Substitutions in a minibinder against a Vibrio carbohydrate binding domain

The binder covered a patch of strands and neighboring loops on a carbohydrate binding domain-containing protein from Vibrio. This surface combined aromatic rings, acidic side chains and an exposed strand edge. All structures and binding effects described here were computed, not measured, and may be mistaken.

Target sequence: MNKKQVTIMAILGFGLNGCAVEPTASSETAEYKEELITNGRFLQGSEGWWAAGAELKSTDEMGCVTFSQKGKNPWDVILGQSGLALKKGQNYDLQFSALAKQLINIKTLVQHNGAPYTNHFVQDISLTQNLKPFQFSFKPSGDDNNVQLQFQMGTESPTTVCVKDVSLTGPK

Starting binder, the initial running best: SKKVEEAIKELAEVVEKEGEKEEYKKVIDKLVEELKKLGLNLQPGPGLNKKQLKENAKASIEYVERQLQ

A model of the two together, with the target as the first chain:
């Protein structure tokens, strides 16, 4: 189904043949959404992000981690952001793009920041040298005021992994 | 890793009292140095504000505790 361009009023600004007048705007379709990720575009360097088992650098509007040792557990190499809060039963959208300098599988987690590290969302993803977009929707398993977003790769062979345009949105 | 445990305790105290940026930096730098002696690499976030410093500190504590289990 093709969507009509809302801004097409100018094509036949002279009101002619075969054109319909489109509504100019509808503010009633706006949703109250909140962005939970700080600096997800990496425009302020690596502010808001932390890493373990790797060196964190911001480059080309991406957050990149480079690690040189394979660990025993996925959480031995982390790129993360903490301090998130989720409401049970509400729908959240996680979006980002990612690449790696060598083929790698990594874990993407939205998780309680503390033992037993309860996952609200977990997904294994495969990365290549080509920037690849990801989008996931999920509902948290419970209310949680102490949540973290993490990319974990500690059991993988050493490489560089970059993420871009990281966003987690949901209701206020 | 008695020195790491001491640094974690100090960091938890800064978190609880919601300390200033320089207090976090001092204790986090100490923690990072002690972790290097154990072969662990922690890259604490710089933090844009007090909330981020607090949350980065909490994440650092949990990471270290999980590593030392």
């Amino acid at each position: 189904m093709n969507k009509k361009q809302v801004t097409i009023m100018a094509i036949l600004g002279f009101g002619l043949n075969g054109c319909a007048v489109e509504p100019t705007a509808s503010s009633e379709t706006a949703e109250y959404k909140e962005e939970l990720i700080t600096n997800g575009r990496f425009l302020q360097g690596s502010e808001g992000w932390w890493a373990a088992g790797a060196e964190l650098k911001s480059t080309d509007e991406m957050g990149c981690v480079t690690f040189s040792q394979k660990g025993k557990n996925p959480w031995d190499v982390i790129l993360g952001q903490s301090g998130l809060a989720l409401k049970k039963g509400q729908n959240y959208d996680l979006q980002f793009s990612a690449l790696a300098k060598q083929l790698i599988n990594i874990k993407t987690l939205v998780q309680h920041n503390g033992a037993p590290y309860t996952n609200h969302f977990v997904q294994d993803i495969s990365l290549t040298q080509n920037l690849k977009p990801f989008q996931f929707s999920f509902k948290p398993s419970g209310d949680d005021n102490n949540v973290q977003l993490q990319f974990q790769m500690g059991t993988e062979s050493p490489t560089t992994v970059c993420v871009k345009d990281v966003s987690l949105t949901g209701p206020k | 890793s008695k020195k790491v445990e001491e640094a974690i305790k100090e960091l938890a105290e800064v978190v609880e009292k919601e300390g200033e940026k320089e207090e976090y930096k001092k204790v986090i730098d100490k923690l990072v140095e002690e972790l290097k002696k154990l072969g662990l690499n922690l890259q604490p976030g710089p933090g844009l504000n007090k909330k981020q410093l607090k949350e980065n500190a909490k994440a650092s504590i949990e990471y270290v505790e999980r590593q030392l289990q």

The binder's strand, Asn41 to Gln43, paired with the target's backbone at Gly53 and Ala51. The following binder loop lay beside target Ser46 and Glu47, while the third helix crossed target Trp50, Trp75 and Tyr117.

When P46Y and E62Q were introduced, the prediction was much looser binding. Binder Pro46 had rested against target Ser46 and Glu47, and binder Glu62 had hydrogen-bonded to target Tyr117. The mutant docked differently, with its Tyr46 on target Trp50 and its Gln62 lacking a lasting partner. Either substitution could have been responsible.

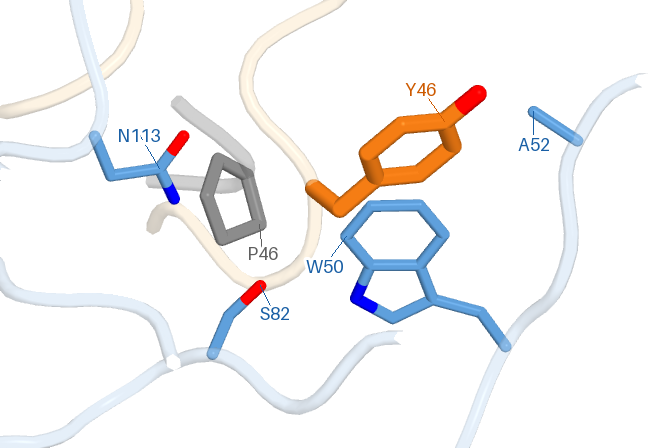
P46Y near target Trp50, Ala52, Ser82 and Asn113, with the old side chain gray, the new one orange and target residues blue. The close-ups each come from a single predicted structure, whose polar contacts are dashed; the text goes by what most predictions agree on, which may be fewer bonds.

Given Q67E, the mutant was expected to fall far short of the running best. Binder Gln67, in the helix, had hydrogen-bonded to target Asp76, and the mutant had no reliable placement. Glutamate keeps the shape of glutamine but adds a negative charge, which the aspartate probably repelled.

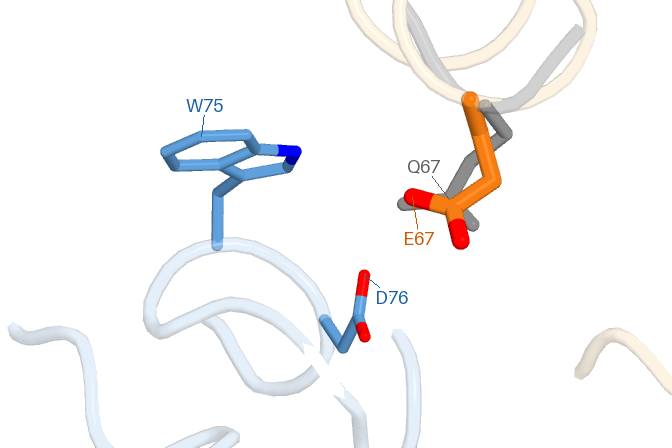
Q67E beside target Trp75 and Asp76.

G45P with E62P was evaluated, and the predicted effect was unfavorable. Binder Pro45 packed against target Gly48, Trp49 and Trp50, where glycine had made little contact. Binder Pro62 still met target Asn113, Gly114 and Tyr117, but binder Leu48 left target Glu47. Proline tends to disturb a helix, a possible cost, although the two substitutions were not separated.

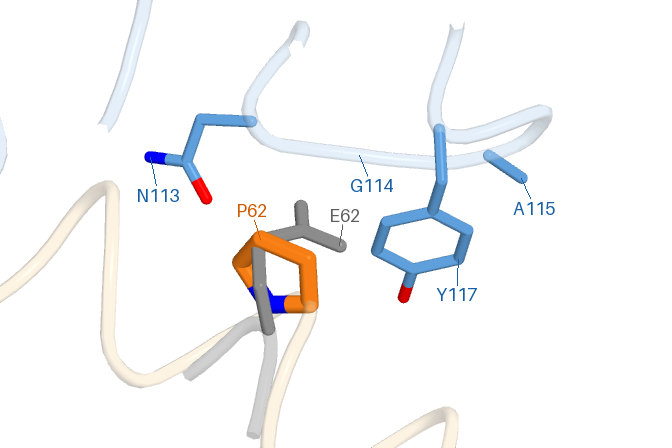
E62P with target Asn113, Gly114, Ala115 and Tyr117.

Under L48Q, predicted affinity dropped sharply. The binder's loop residue Leu48 had leaned on target Glu47, whereas glutamine held no stable contact. The binder shifted, and its Asn41 lost a hydrogen bond to the backbone of target Ala54. Leucine may have helped to seat the loop and adjoining strand.

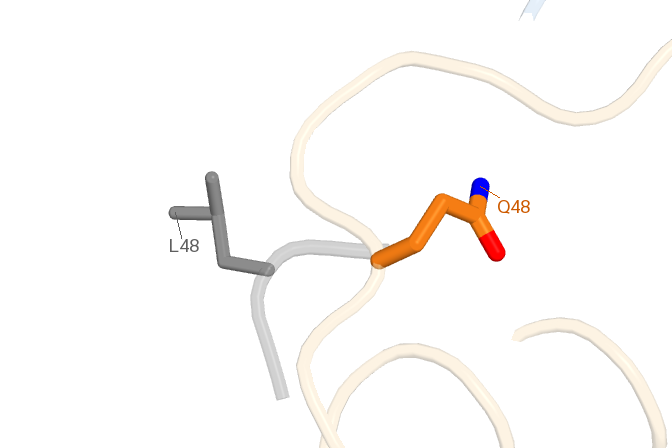
L48Q, with no target residue near enough to be drawn.

For P46D with R66E, the computed direction of binding was steeply downward. No dependable complex emerged. The pair put an acid where the binder had touched target Glu47 and reversed the charge of binder Arg66, which had lain against target Trp75 and Tyr117. Aromatic faces attract cations rather than anions, so both changes were plausible liabilities.

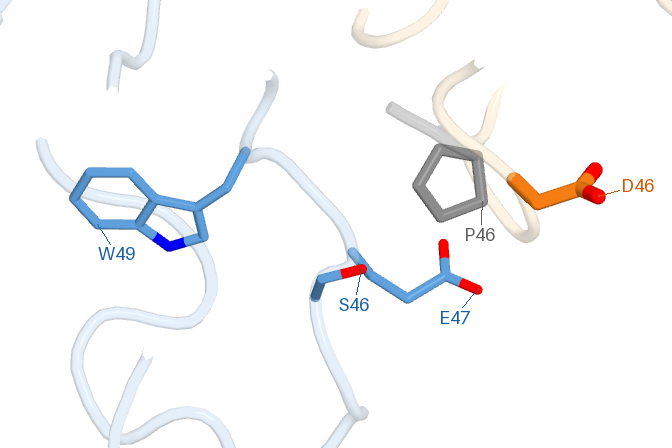
P46D beside target Ser46, Glu47 and Trp49.

Following E62S, the complex showed improved predicted binding, and this mutant became the running best. The binder's glutamate had packed against target Asn113 and Gly114. Serine instead hydrogen-bonded to both the side chain and backbone of Asn113, while its own backbone bonded to target Tyr117. A short hydroxyl side chain apparently suited this close approach between helix and target loop.

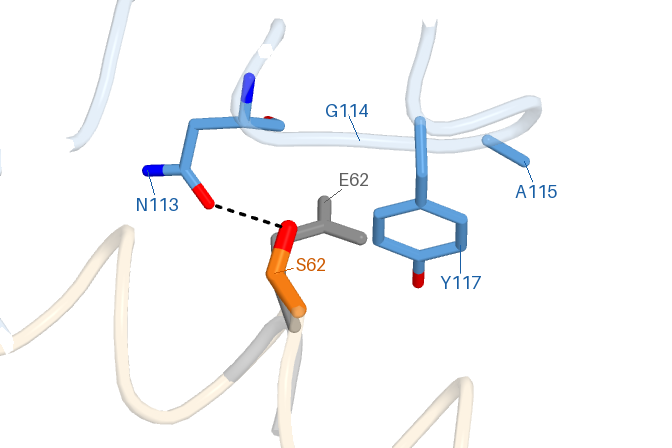
E62S with target Asn113, Gly114, Ala115 and Tyr117.

When P46G was introduced, the model gave much looser binding. The binder lost the ring that had touched target Ser46 and Glu47, and it could not be placed with confidence. The substitution created a run of three glycines, which probably left the loop too flexible.

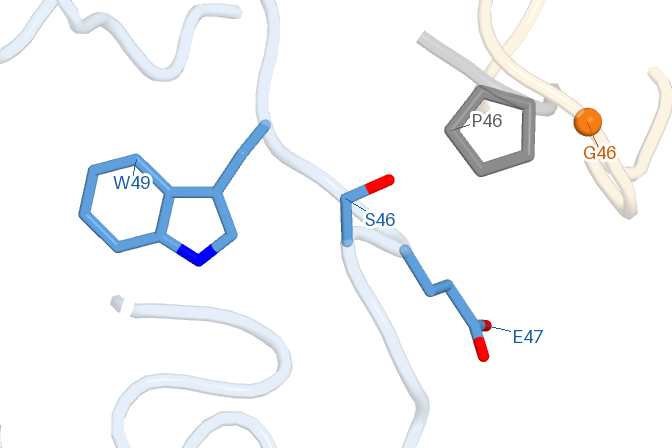
P46G beside target Ser46, Glu47 and Trp49.

Given K58L and Y63L, the mutant was expected to bind far less well than the running best. In the helix, binder Lys58 had hydrogen-bonded to target Asn146, and binder Tyr63 had covered target Ala52. Leucine offers neither an amino group nor a flat ring. No reliable arrangement was found, and the two losses could not be told apart.

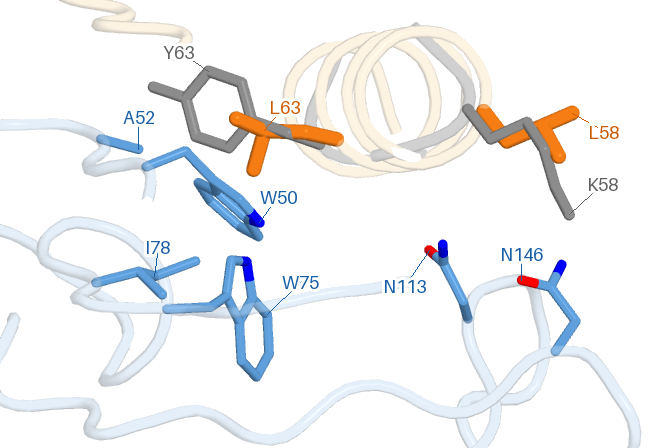
K58L and Y63L with target Trp50, Ala52, Trp75, Ile78, Asn113 and Asn146.

G45S with P46K was evaluated, and the predicted effect was favorable, so both joined E62S in the running best. Binder Ser45 hydrogen-bonded to the backbone of target Gly48 and Trp49, which glycine had not done. Binder Lys46 replaced the proline's packing with a backbone hydrogen bond to target Gly48, using a residue that, unlike proline, has an amide hydrogen to offer. This fastening of the loop seemed to outweigh the loss of the bonds from binder Lys58 to target Asn146 and from binder Ser62 to the target's Asn113 backbone. Neither substitution was tested alone.

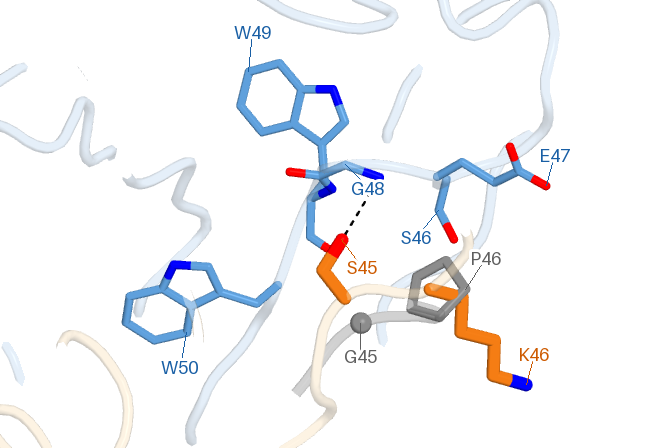
G45S and P46K with target Ser46, Glu47, Gly48, Trp49 and Trp50.

Under R66Q, computed affinity fell a long way. The binder adopted another orientation, and its Gln66 found no steady replacement for the packing on target Trp75 and Tyr117. This single substitution suggested that the rings favored arginine's long reach and flat, positive tip.

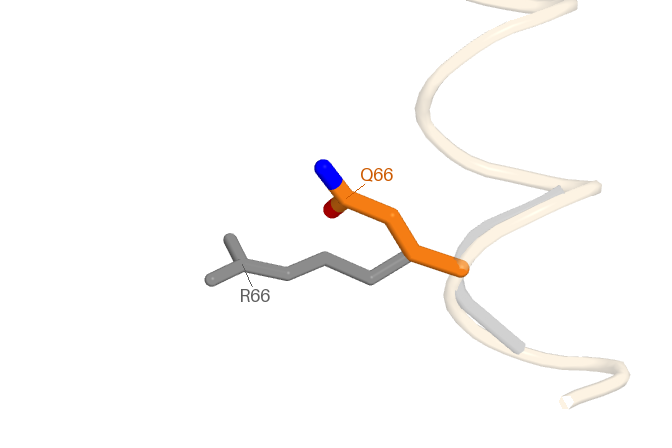
R66Q, with no target residue within drawing range.

For Y63L with R66K, the predicted direction was strongly downward. The binder gave up the tyrosine over target Ala52 and the arginine against target Trp75 and Tyr117, and its position became uncertain. Keeping a positive charge did not preserve this mutant, but the accompanying leucine prevented a verdict on lysine itself.

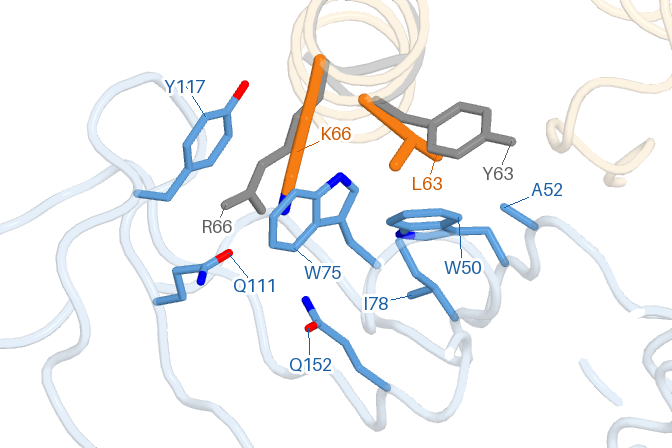
Y63L and R66K with target Trp50, Ala52, Trp75 and Tyr117 among their neighbors.

Following S45E, the complex showed impaired binding in the prediction. Binder Glu45 still touched target Gly48, but the serine's hydrogen bonds to the target backbone disappeared, as did that of binder Lys46. The small hydroxyl therefore seemed to support its neighbor's contact as well as its own.

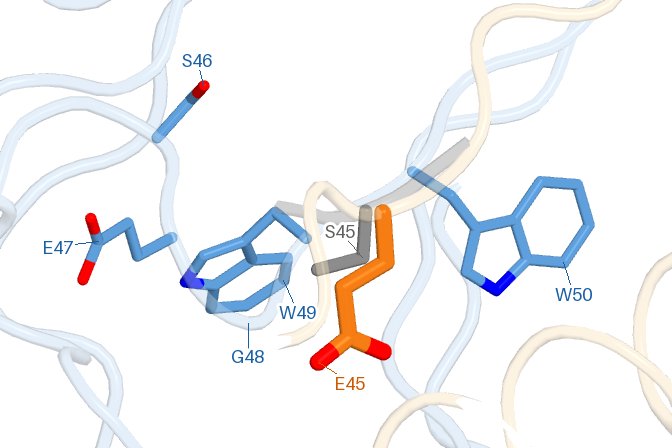
S45E with target Ser46, Glu47, Gly48, Trp49 and Trp50.

When Q67I was introduced, predicted binding stayed about level, and glutamine was retained. Binder Ile67 only grazed target Trp75 and Asp76, without the former hydrogen bond. That bond was apparently dispensable, which supported charge repulsion as the explanation for Q67E.

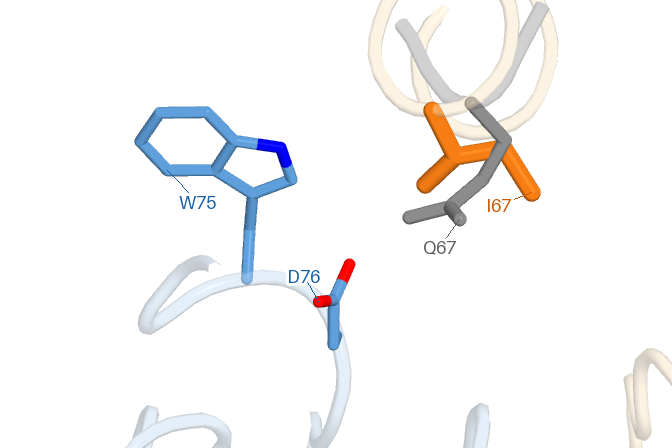
Q67I beside target Trp75 and Asp76.

Given N41L and L48F, the mutant was expected to fall short of the running best. Binder Leu41 kept the strand pairing with target Gly53 but traded the hydrogen bond to target Ala54 for packing. Binder Phe48 had no lasting contact, where leucine had by now only brushed target Gly48, and binder Lys46 lost its backbone bond. The lost hydrogen bonds may have mattered, but the effect could not be assigned to either substitution.

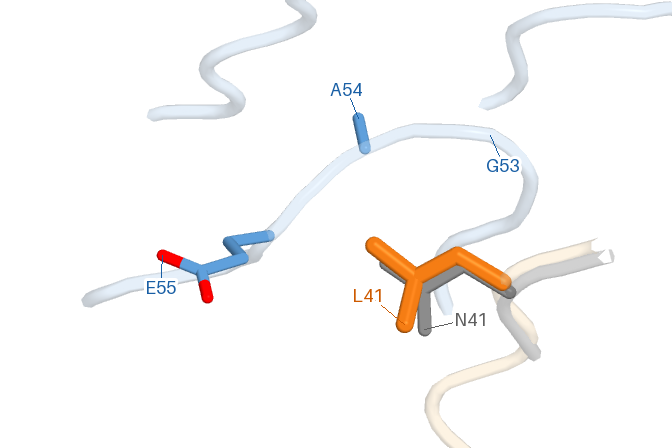
N41L with target Gly53, Ala54 and Glu55.

S62T was evaluated, and the predicted effect was roughly neutral, so serine stayed. Binder Thr62 kept a hydrogen bond to target Asn113 and packed against target Tyr117 instead of bonding to it. The site evidently had room for an extra methyl group beside the hydroxyl.

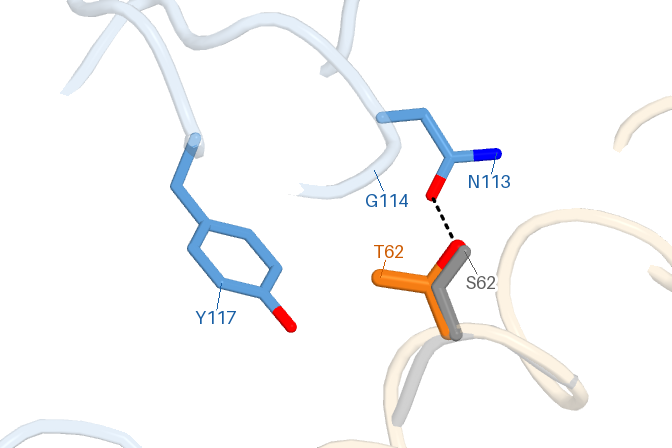
S62T with target Asn113, Gly114 and Tyr117.

Under L42G, modelled affinity went down greatly. Binder Leu42 had packed on target Trp50. Without that side chain the binder settled elsewhere, with its Gly42 skimming target Trp75 and Tyr117. Leucine probably provided a hydrophobic anchor, and glycine may also have destabilized the strand.

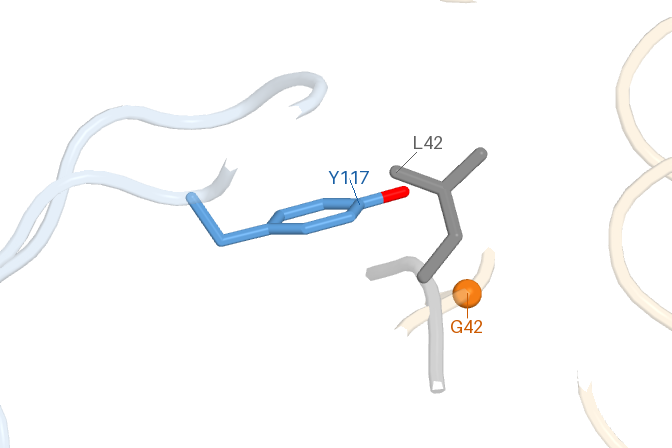
L42G with target Tyr117.

The best design overall carried G45S, P46K and E62S. It was predicted to bind far better than the starting binder, with a confidently modelled interface.

Final binder: SKKVEEAIKELAEVVEKEGEKEEYKKVIDKLVEELKKLGLNLQPSKGLNKKQLKENAKASISYVERQLQ

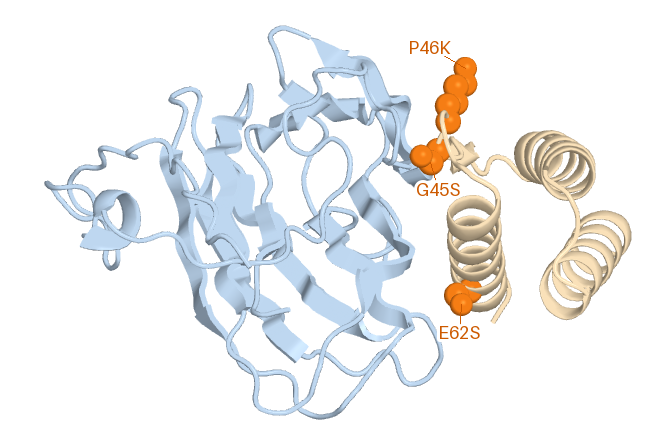
The final complex, with the target pale blue, the binder pale orange and the side chains changed from the start as orange spheres.

For this target, the predictions favored a binder strand at positions 41 to 43 paired with the exposed strand edge, with Leu42 against target Trp50. In the binder's loop they favored Ser45 together with Lys46, bonded to the backbone around target Gly48, and retention of Leu48. In the helix they favored a small hydroxyl, serine or threonine, at position 62 facing target Asn113, and arginine at 66 against target Trp75 and Tyr117. Binder Tyr63 appeared worth keeping, although it was never replaced alone, while position 67 accepted glutamine or isoleucine. The substitutions to avoid, by these predictions, were glycine at 42 or 46, glutamine at 48 or 66, and glutamate at 45 or at 67, where it would face target Asp76.